# Side-chain swaps in a minibinder against a bacterial DUF3764 domain-containing protein

Target sequence: MRLLMNAELSKTYADWKKVYDGHKWARDEANMKEILVGWCEEDQRIHVCFEVESMEVMEKFMEKHAEVIASSGHKQETTVVKILSDS

Starting binder, 91 residues: SDVERFERNREGVLRVLEAAEYILSIRPEPDPGAERQIRDIRRMVRRLDRYVERARRAGIDLAEPRTMRRIKRAMTRIMENAFALMFNLMF

Modelled complex:
């Protein structure tokens, strides 16, 4: 399934992106495939789209990597999630 | 099939709700916001289950495009709320 997410940052996009890029090994381990990553100037939010096998995979990823995600400046409480249908 | 995917997604939501309830049960302080989110999601699942049960009793094939479109919309909304719950509980 494809998760389309957007959220506020407490840091600059450049600072967030550095942590995000350094965390690719964790996404690879979880078989999470990046589709899109970017910063939207209009809404002042990151926009990220992943392919992930299941909700369980995403749940476990967030639990395991909570500290890294928090340190990136991702304001997790501001996150909006949409699930894109692939069929 | 779409029906099999619906059943797997529904099962996945129930597992997320169980995990969320467990997390709340081991926390020293209550989280009324998260408890309300769980209740709301369970209510949406129950409402969808009643719709599916009525459709089956009426002899409607759940794979029928109009019926399946309704199921997919409801499941998508339910799953989006389940992810929002998990993001709230990571802190």

The site on the DUF3764 protein combined a helical stretch bearing M55, M58, M62 and I69 with strand residues including L3, V81 and I83. Polar target residues such as E59, E63, T79 and K82 accompanied this hydrophobic surface. All complex structures were predicted, and effects on binding were computed from their interfaces rather than measured.

## A to V at position 19

This swap was predicted to boost binding greatly and gave the first working design. The starting binder had no reliable placement, whereas the variant settled with V19, in helix 1, against target M62 and E63. Valine's extra methyl groups probably filled space that alanine left open.

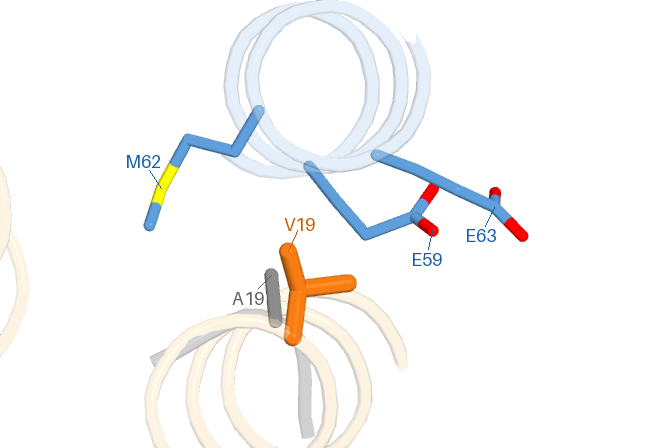
A to V at position 19 near target E59, M62 and E63, with the old side chain gray, the new one orange and target residues blue. These views use one predicted model apiece and draw its polar contacts as dashes; the description keeps to bonds found in a majority of the models.

## G to V at position 33 and Q to T at position 37

The pair was computed to be strongly unfavorable. Neither helix 2 residue had made steady target contact, yet the variant could not be placed confidently. The β-branched replacements may have strained the helix.

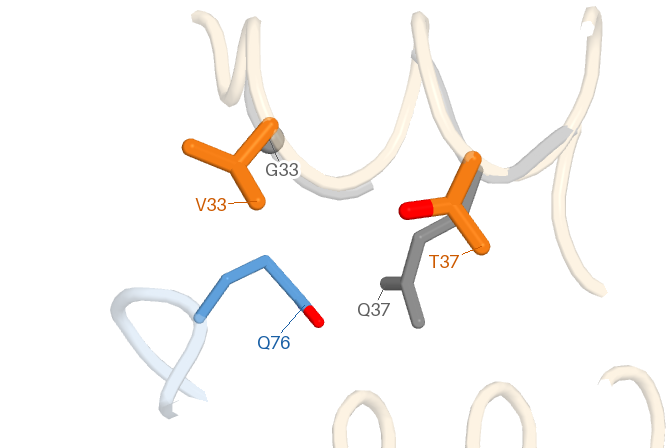
G to V at position 33 and Q to T at position 37, overlaid on the earlier pose near target Q76.

## A to V at position 55

Predicted binding was essentially unchanged, and the swap was not kept. This helix 2 position had no consistent target contact with either side chain.

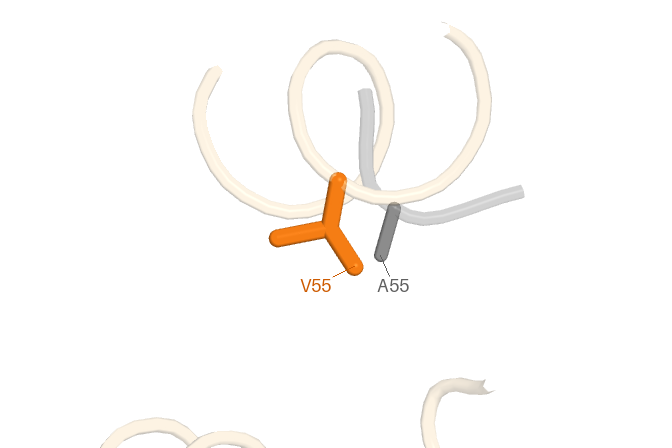
A to V at position 55, with no target residue close enough to draw.

## G to Y at position 12

Tyrosine was predicted to diminish binding sharply. G12, in helix 1, had grazed target M55 and E59, and its replacement left no dependable pose. There was probably too little room for a ring.

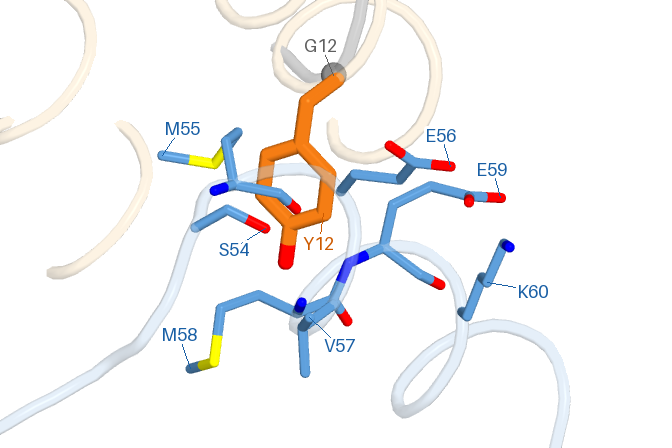
G to Y at position 12, overlaid on the earlier pose beside target M55, E56 and E59.

## A to E at position 20 and Y to F at position 22

These helix 1 swaps were computed to be highly unfavorable. A20 had lacked steady contact, while Y22 had rested on target A66 and hydrogen-bonded to E67. The variant had no reliable placement. Either the missing hydroxyl or an added negative charge near an acidic target helix could have contributed.

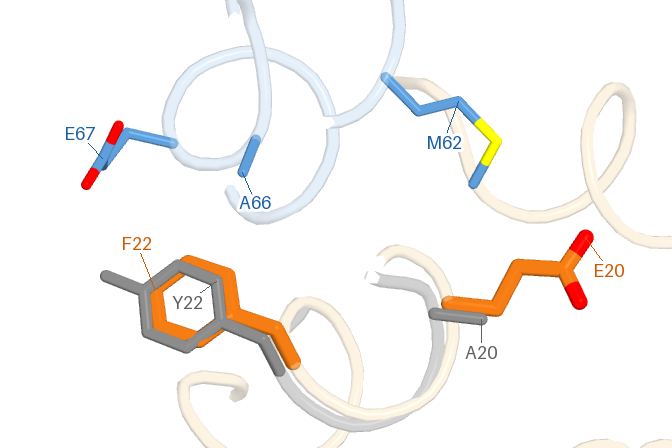
A to E at position 20 and Y to F at position 22, overlaid on the earlier pose near target M62, A66 and E67.

## F to A at position 91

Trimming the last side chain was predicted to diminish binding. F91 had lain against target Y20 and H23, whereas alanine met E77. The binder shifted, and its V19 left target M62 and E63, suggesting that the ring had helped hold the orientation.

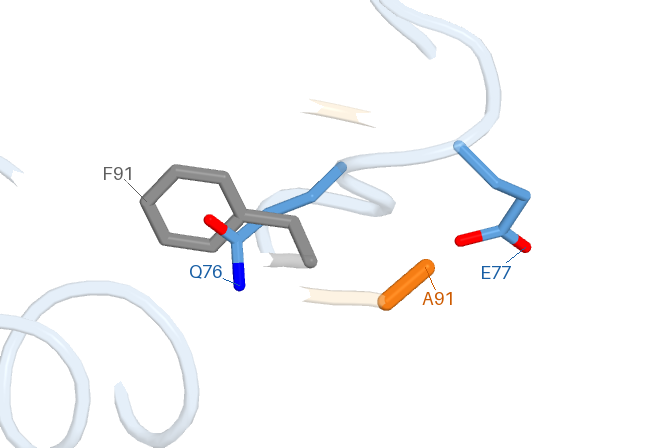
F to A at position 91 near target Q76 and E77, with the old binder overlaid on the new pose.

## L to M at position 89

This swap was computed to be favorable and entered the working design. Leucine, in helix 3, had brushed target M62, I69 and H74. Methionine kept those light contacts and reached S72, while binder V19 gained target E59. The flexible, unbranched chain may have fitted this surface more easily.

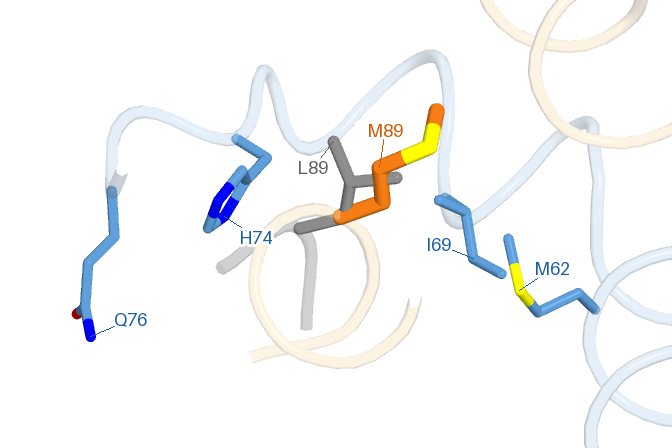
L to M at position 89 beside target M62, I69, H74 and Q76.

## V to R at position 16 and M to E at position 79

Together these were predicted to diminish binding greatly. V16, in helix 1, had contacted target M55 and E59, and M79, in helix 3, had contacted target M55 and I83. No confident placement remained, plausibly because charged groups suited the surroundings of target M55 poorly, though neither swap was tested alone.

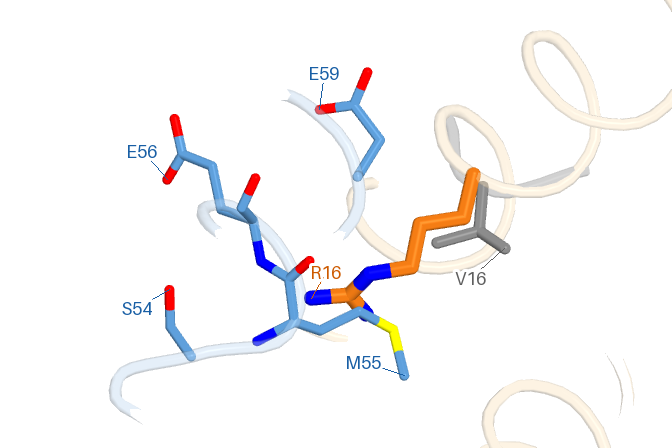
V to R at position 16, overlaid on the earlier pose near target M55, E56 and E59.

## A to V at position 82

Valine here was computed to be strongly unfavorable. Both side chains met target M55 from helix 3, but binder V13, Y22 and I23 lost target M55, A66 and I69, respectively. The added bulk may have wedged helix 1 away.

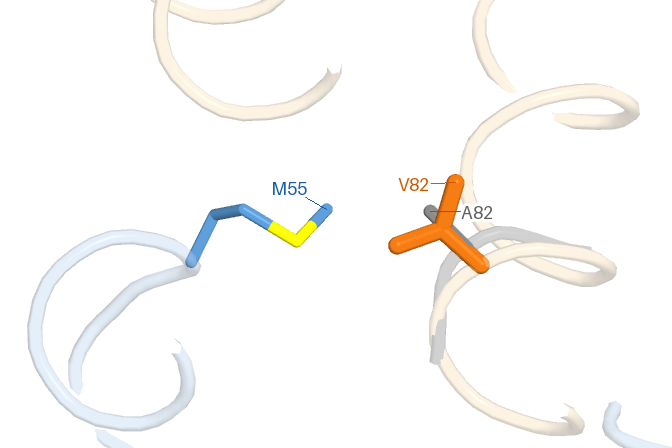
A to V at position 82 beside target M55.

## R to W at position 27 and F to T at position 91

This design was predicted to diminish binding markedly. The binder's loop residue R27 had leaned on target A70, while tryptophan found no steady partner. F91, by then against target M32, gave way to a threonine at target E77. The pose shifted much as with alanine at 91, which hinted at the lost ring without clearing the tryptophan.

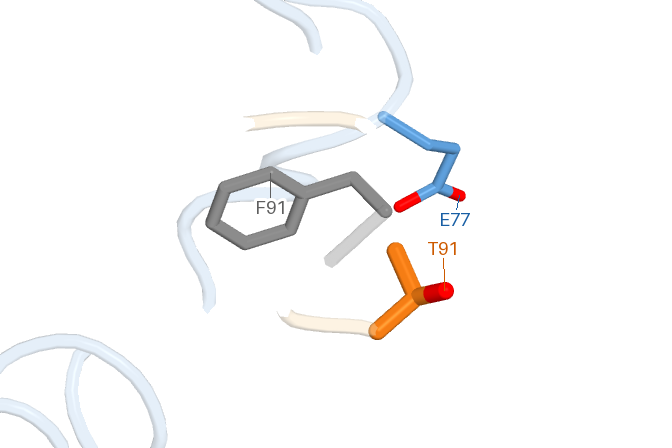
F to T at position 91 near target E77, with the old binder overlaid on the new pose.

## F to Y at position 83 and M to P at position 89

The combination was computed to be highly unfavorable. F83, in helix 3, had nestled among target M1, L3, V52, M55, M58, V81 and I83. Tyrosine lost V52 but hydrogen-bonded to the M55 backbone. P89 made no steady contact, and binder N88 lost hydrogen bonds to target H74 and T79. Proline may have distorted the helix end, and burying a hydroxyl may also have been costly.

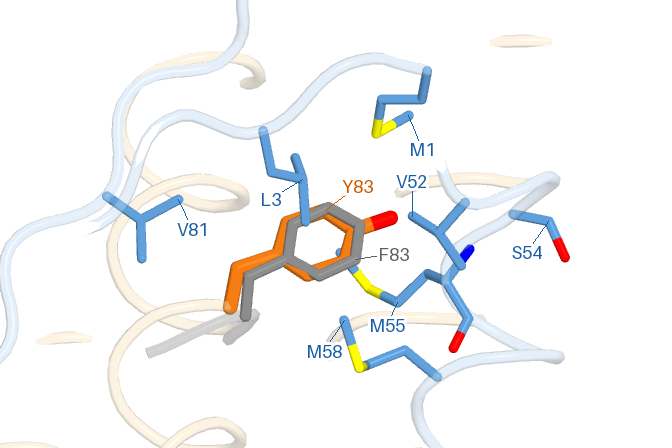
F to Y at position 83 among target M1, L3, V52, M55, M58 and V81.

## F to L at position 83 and N to S at position 88

These swaps were predicted to diminish binding. Leucine stayed in the hydrophobic pocket but no longer reached target M1 or V52. N88 had hydrogen-bonded to target T79 and the Q76 backbone, and through its own backbone to H74. Serine only skimmed target K75, Q76 and T79. Either smaller side chain could have been responsible.

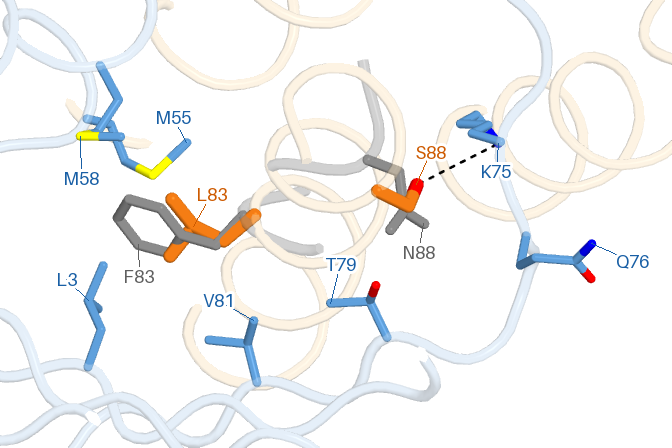
F to L at position 83 and N to S at position 88, with target L3, M55, M58, Q76 and T79.

## G to V at position 12

The swap was computed to be strongly unfavorable. Glycine had only grazed target M55, whereas valine pressed on M55 and E56. The binder shifted, gaining a salt bridge from its R8 to target E56, but its R15 and V19 lost E59 and its V16 lost M55. As with tyrosine, bulk here seemed to obstruct the seating of helix 1.

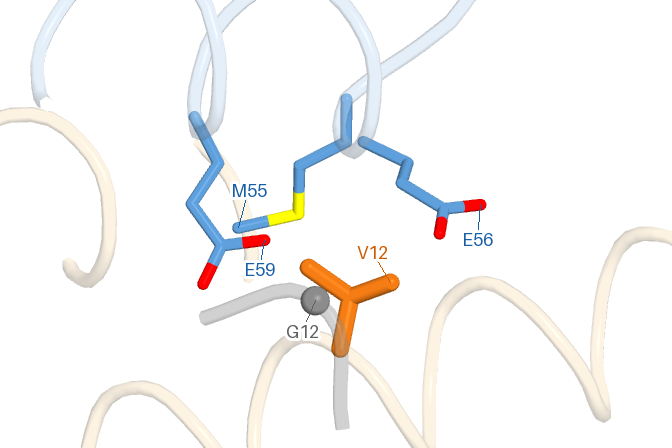
G to V at position 12 beside target M55, E56 and E59.

## R to Y at position 36

This helix 2 swap was predicted to diminish binding greatly. Neither residue steadily touched the target, although binder V19, M86 and N88 lost contacts with target E59, M55 and H74, respectively. Local contacts did not explain the result.

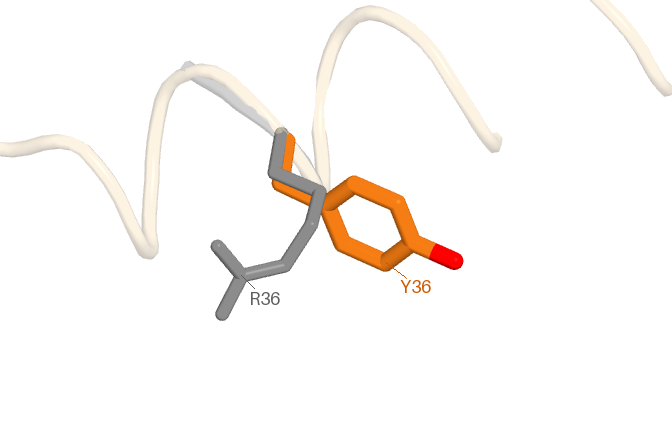
R to Y at position 36, with the old binder overlaid on the new pose and no target residue close enough to draw.

## N to T at position 88

Threonine was computed to be highly unfavorable. Asparagine's hydrogen bonds to target H74, Q76 and T79 gave way to glancing contact with Q76 and E77. The pose moved, and binder R15, V16 and V19 left target E59. A short hydroxyl side chain apparently could not replace the amide, consistent with the serine design.

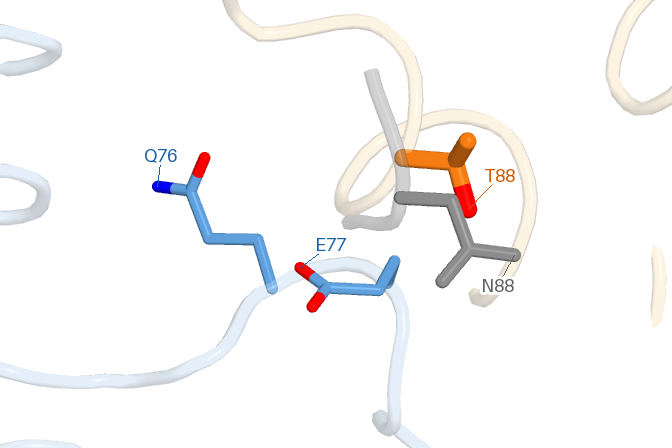
N to T at position 88 near target Q76 and E77, with the old binder overlaid on the new pose.

## R to M at position 27 and M to Q at position 79

The pair was predicted to boost binding, and both swaps joined the working design. Binder M27 lay against target A70, as arginine had, while Q79 kept target M55 but lost I83. An uncharged side chain may have suited the nonpolar A70 better, but the contacts showed no clear gain, and neither swap could be credited alone.

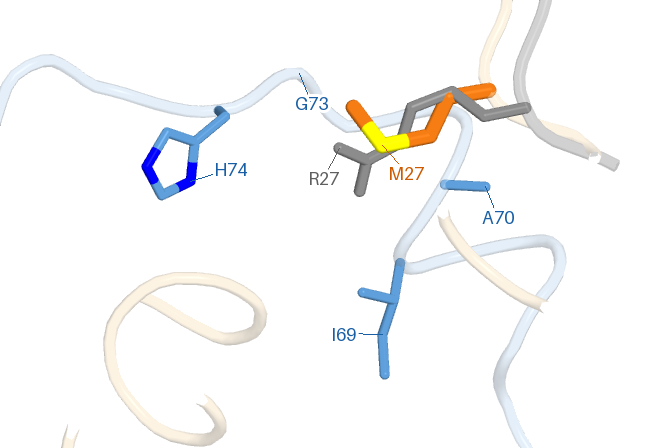
R to M at position 27 near target I69, A70, G73 and H74.

## R to H at position 15

Histidine was computed to be strongly unfavorable. Arginine, in helix 1, had rested against target E59, and histidine hydrogen-bonded to it instead. Despite some gains elsewhere, binder V19, F83 and F87 lost target E59, V52 and L3, respectively. The new bond apparently did not offset the disturbed packing.

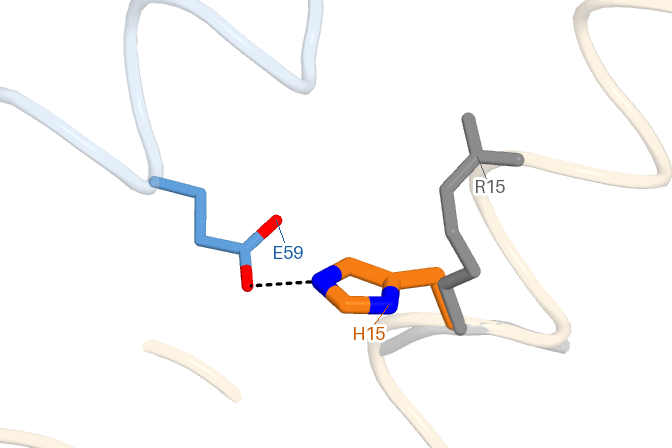
R to H at position 15 beside target E59, with the old binder overlaid on the new pose.

## M to L at position 89

The reversal was computed to be roughly neutral, and the working design kept methionine. Both residues contacted target M62, so methionine's earlier advantage may have depended on the surrounding sequence.

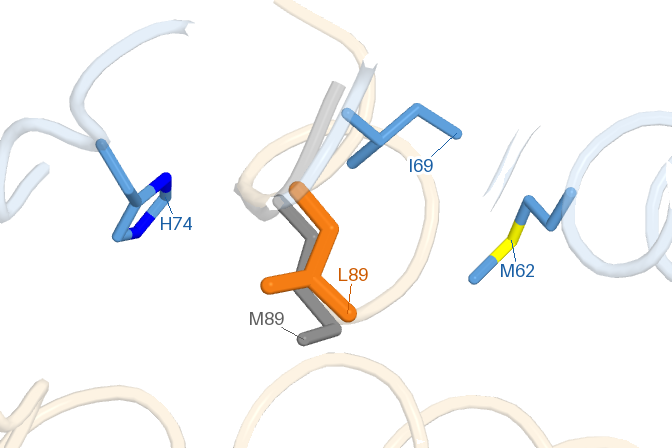
M to L at position 89 beside target M62, I69 and H74.

## The final design and the target's preferences

The best design combined A to V at position 19, R to M at position 27, M to Q at position 79 and L to M at position 89. Its interface was modelled confidently, and its predicted binding far exceeded that of the start.

Final sequence: SDVERFERNREGVLRVLEVAEYILSIMPEPDPGAERQIRDIRRMVRRLDRYVERARRAGIDLAEPRTMRRIKRAMTRIQENAFALMFNMMF

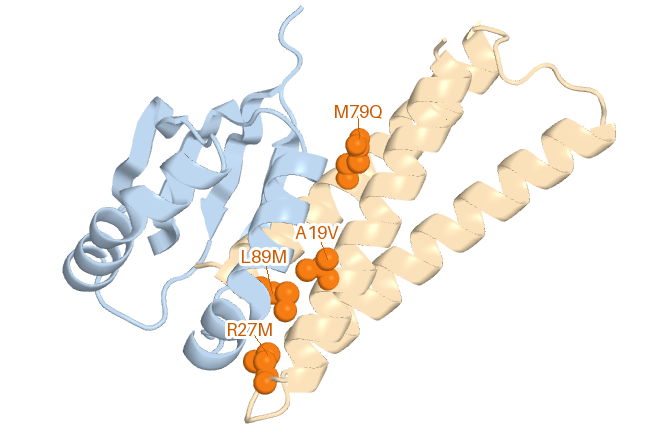
The final complex, with the target pale blue, the binder pale orange and side chains that differ from the start as orange spheres.

The predictions favored a largely hydrophobic face built from binder helices 1 and 3. On helix 1, V16, V19 and I23 covered the target helix from M55 to A70, with valine at 19 giving the largest computed gain and arginine preferred to histidine at 15. On helix 3, F83 and F87 sat against target L3 and M58, while M86, M90 and methionine or leucine at 89 gathered around target M62. The models also favored an aromatic ring at 91, asparagine at 88 for hydrogen bonding to target T79, and M27 together with Q79. Binder E80, never varied, formed a salt bridge with target K82.

The predictions disfavored added bulk at binder G12 or A82, shorter side chains at 88 or 91, and the paired swaps that put charges at 16 and 79 or tyrosine at 83 with proline at 89. They also argued for caution in helix 2, where swaps without direct target contact could still be costly.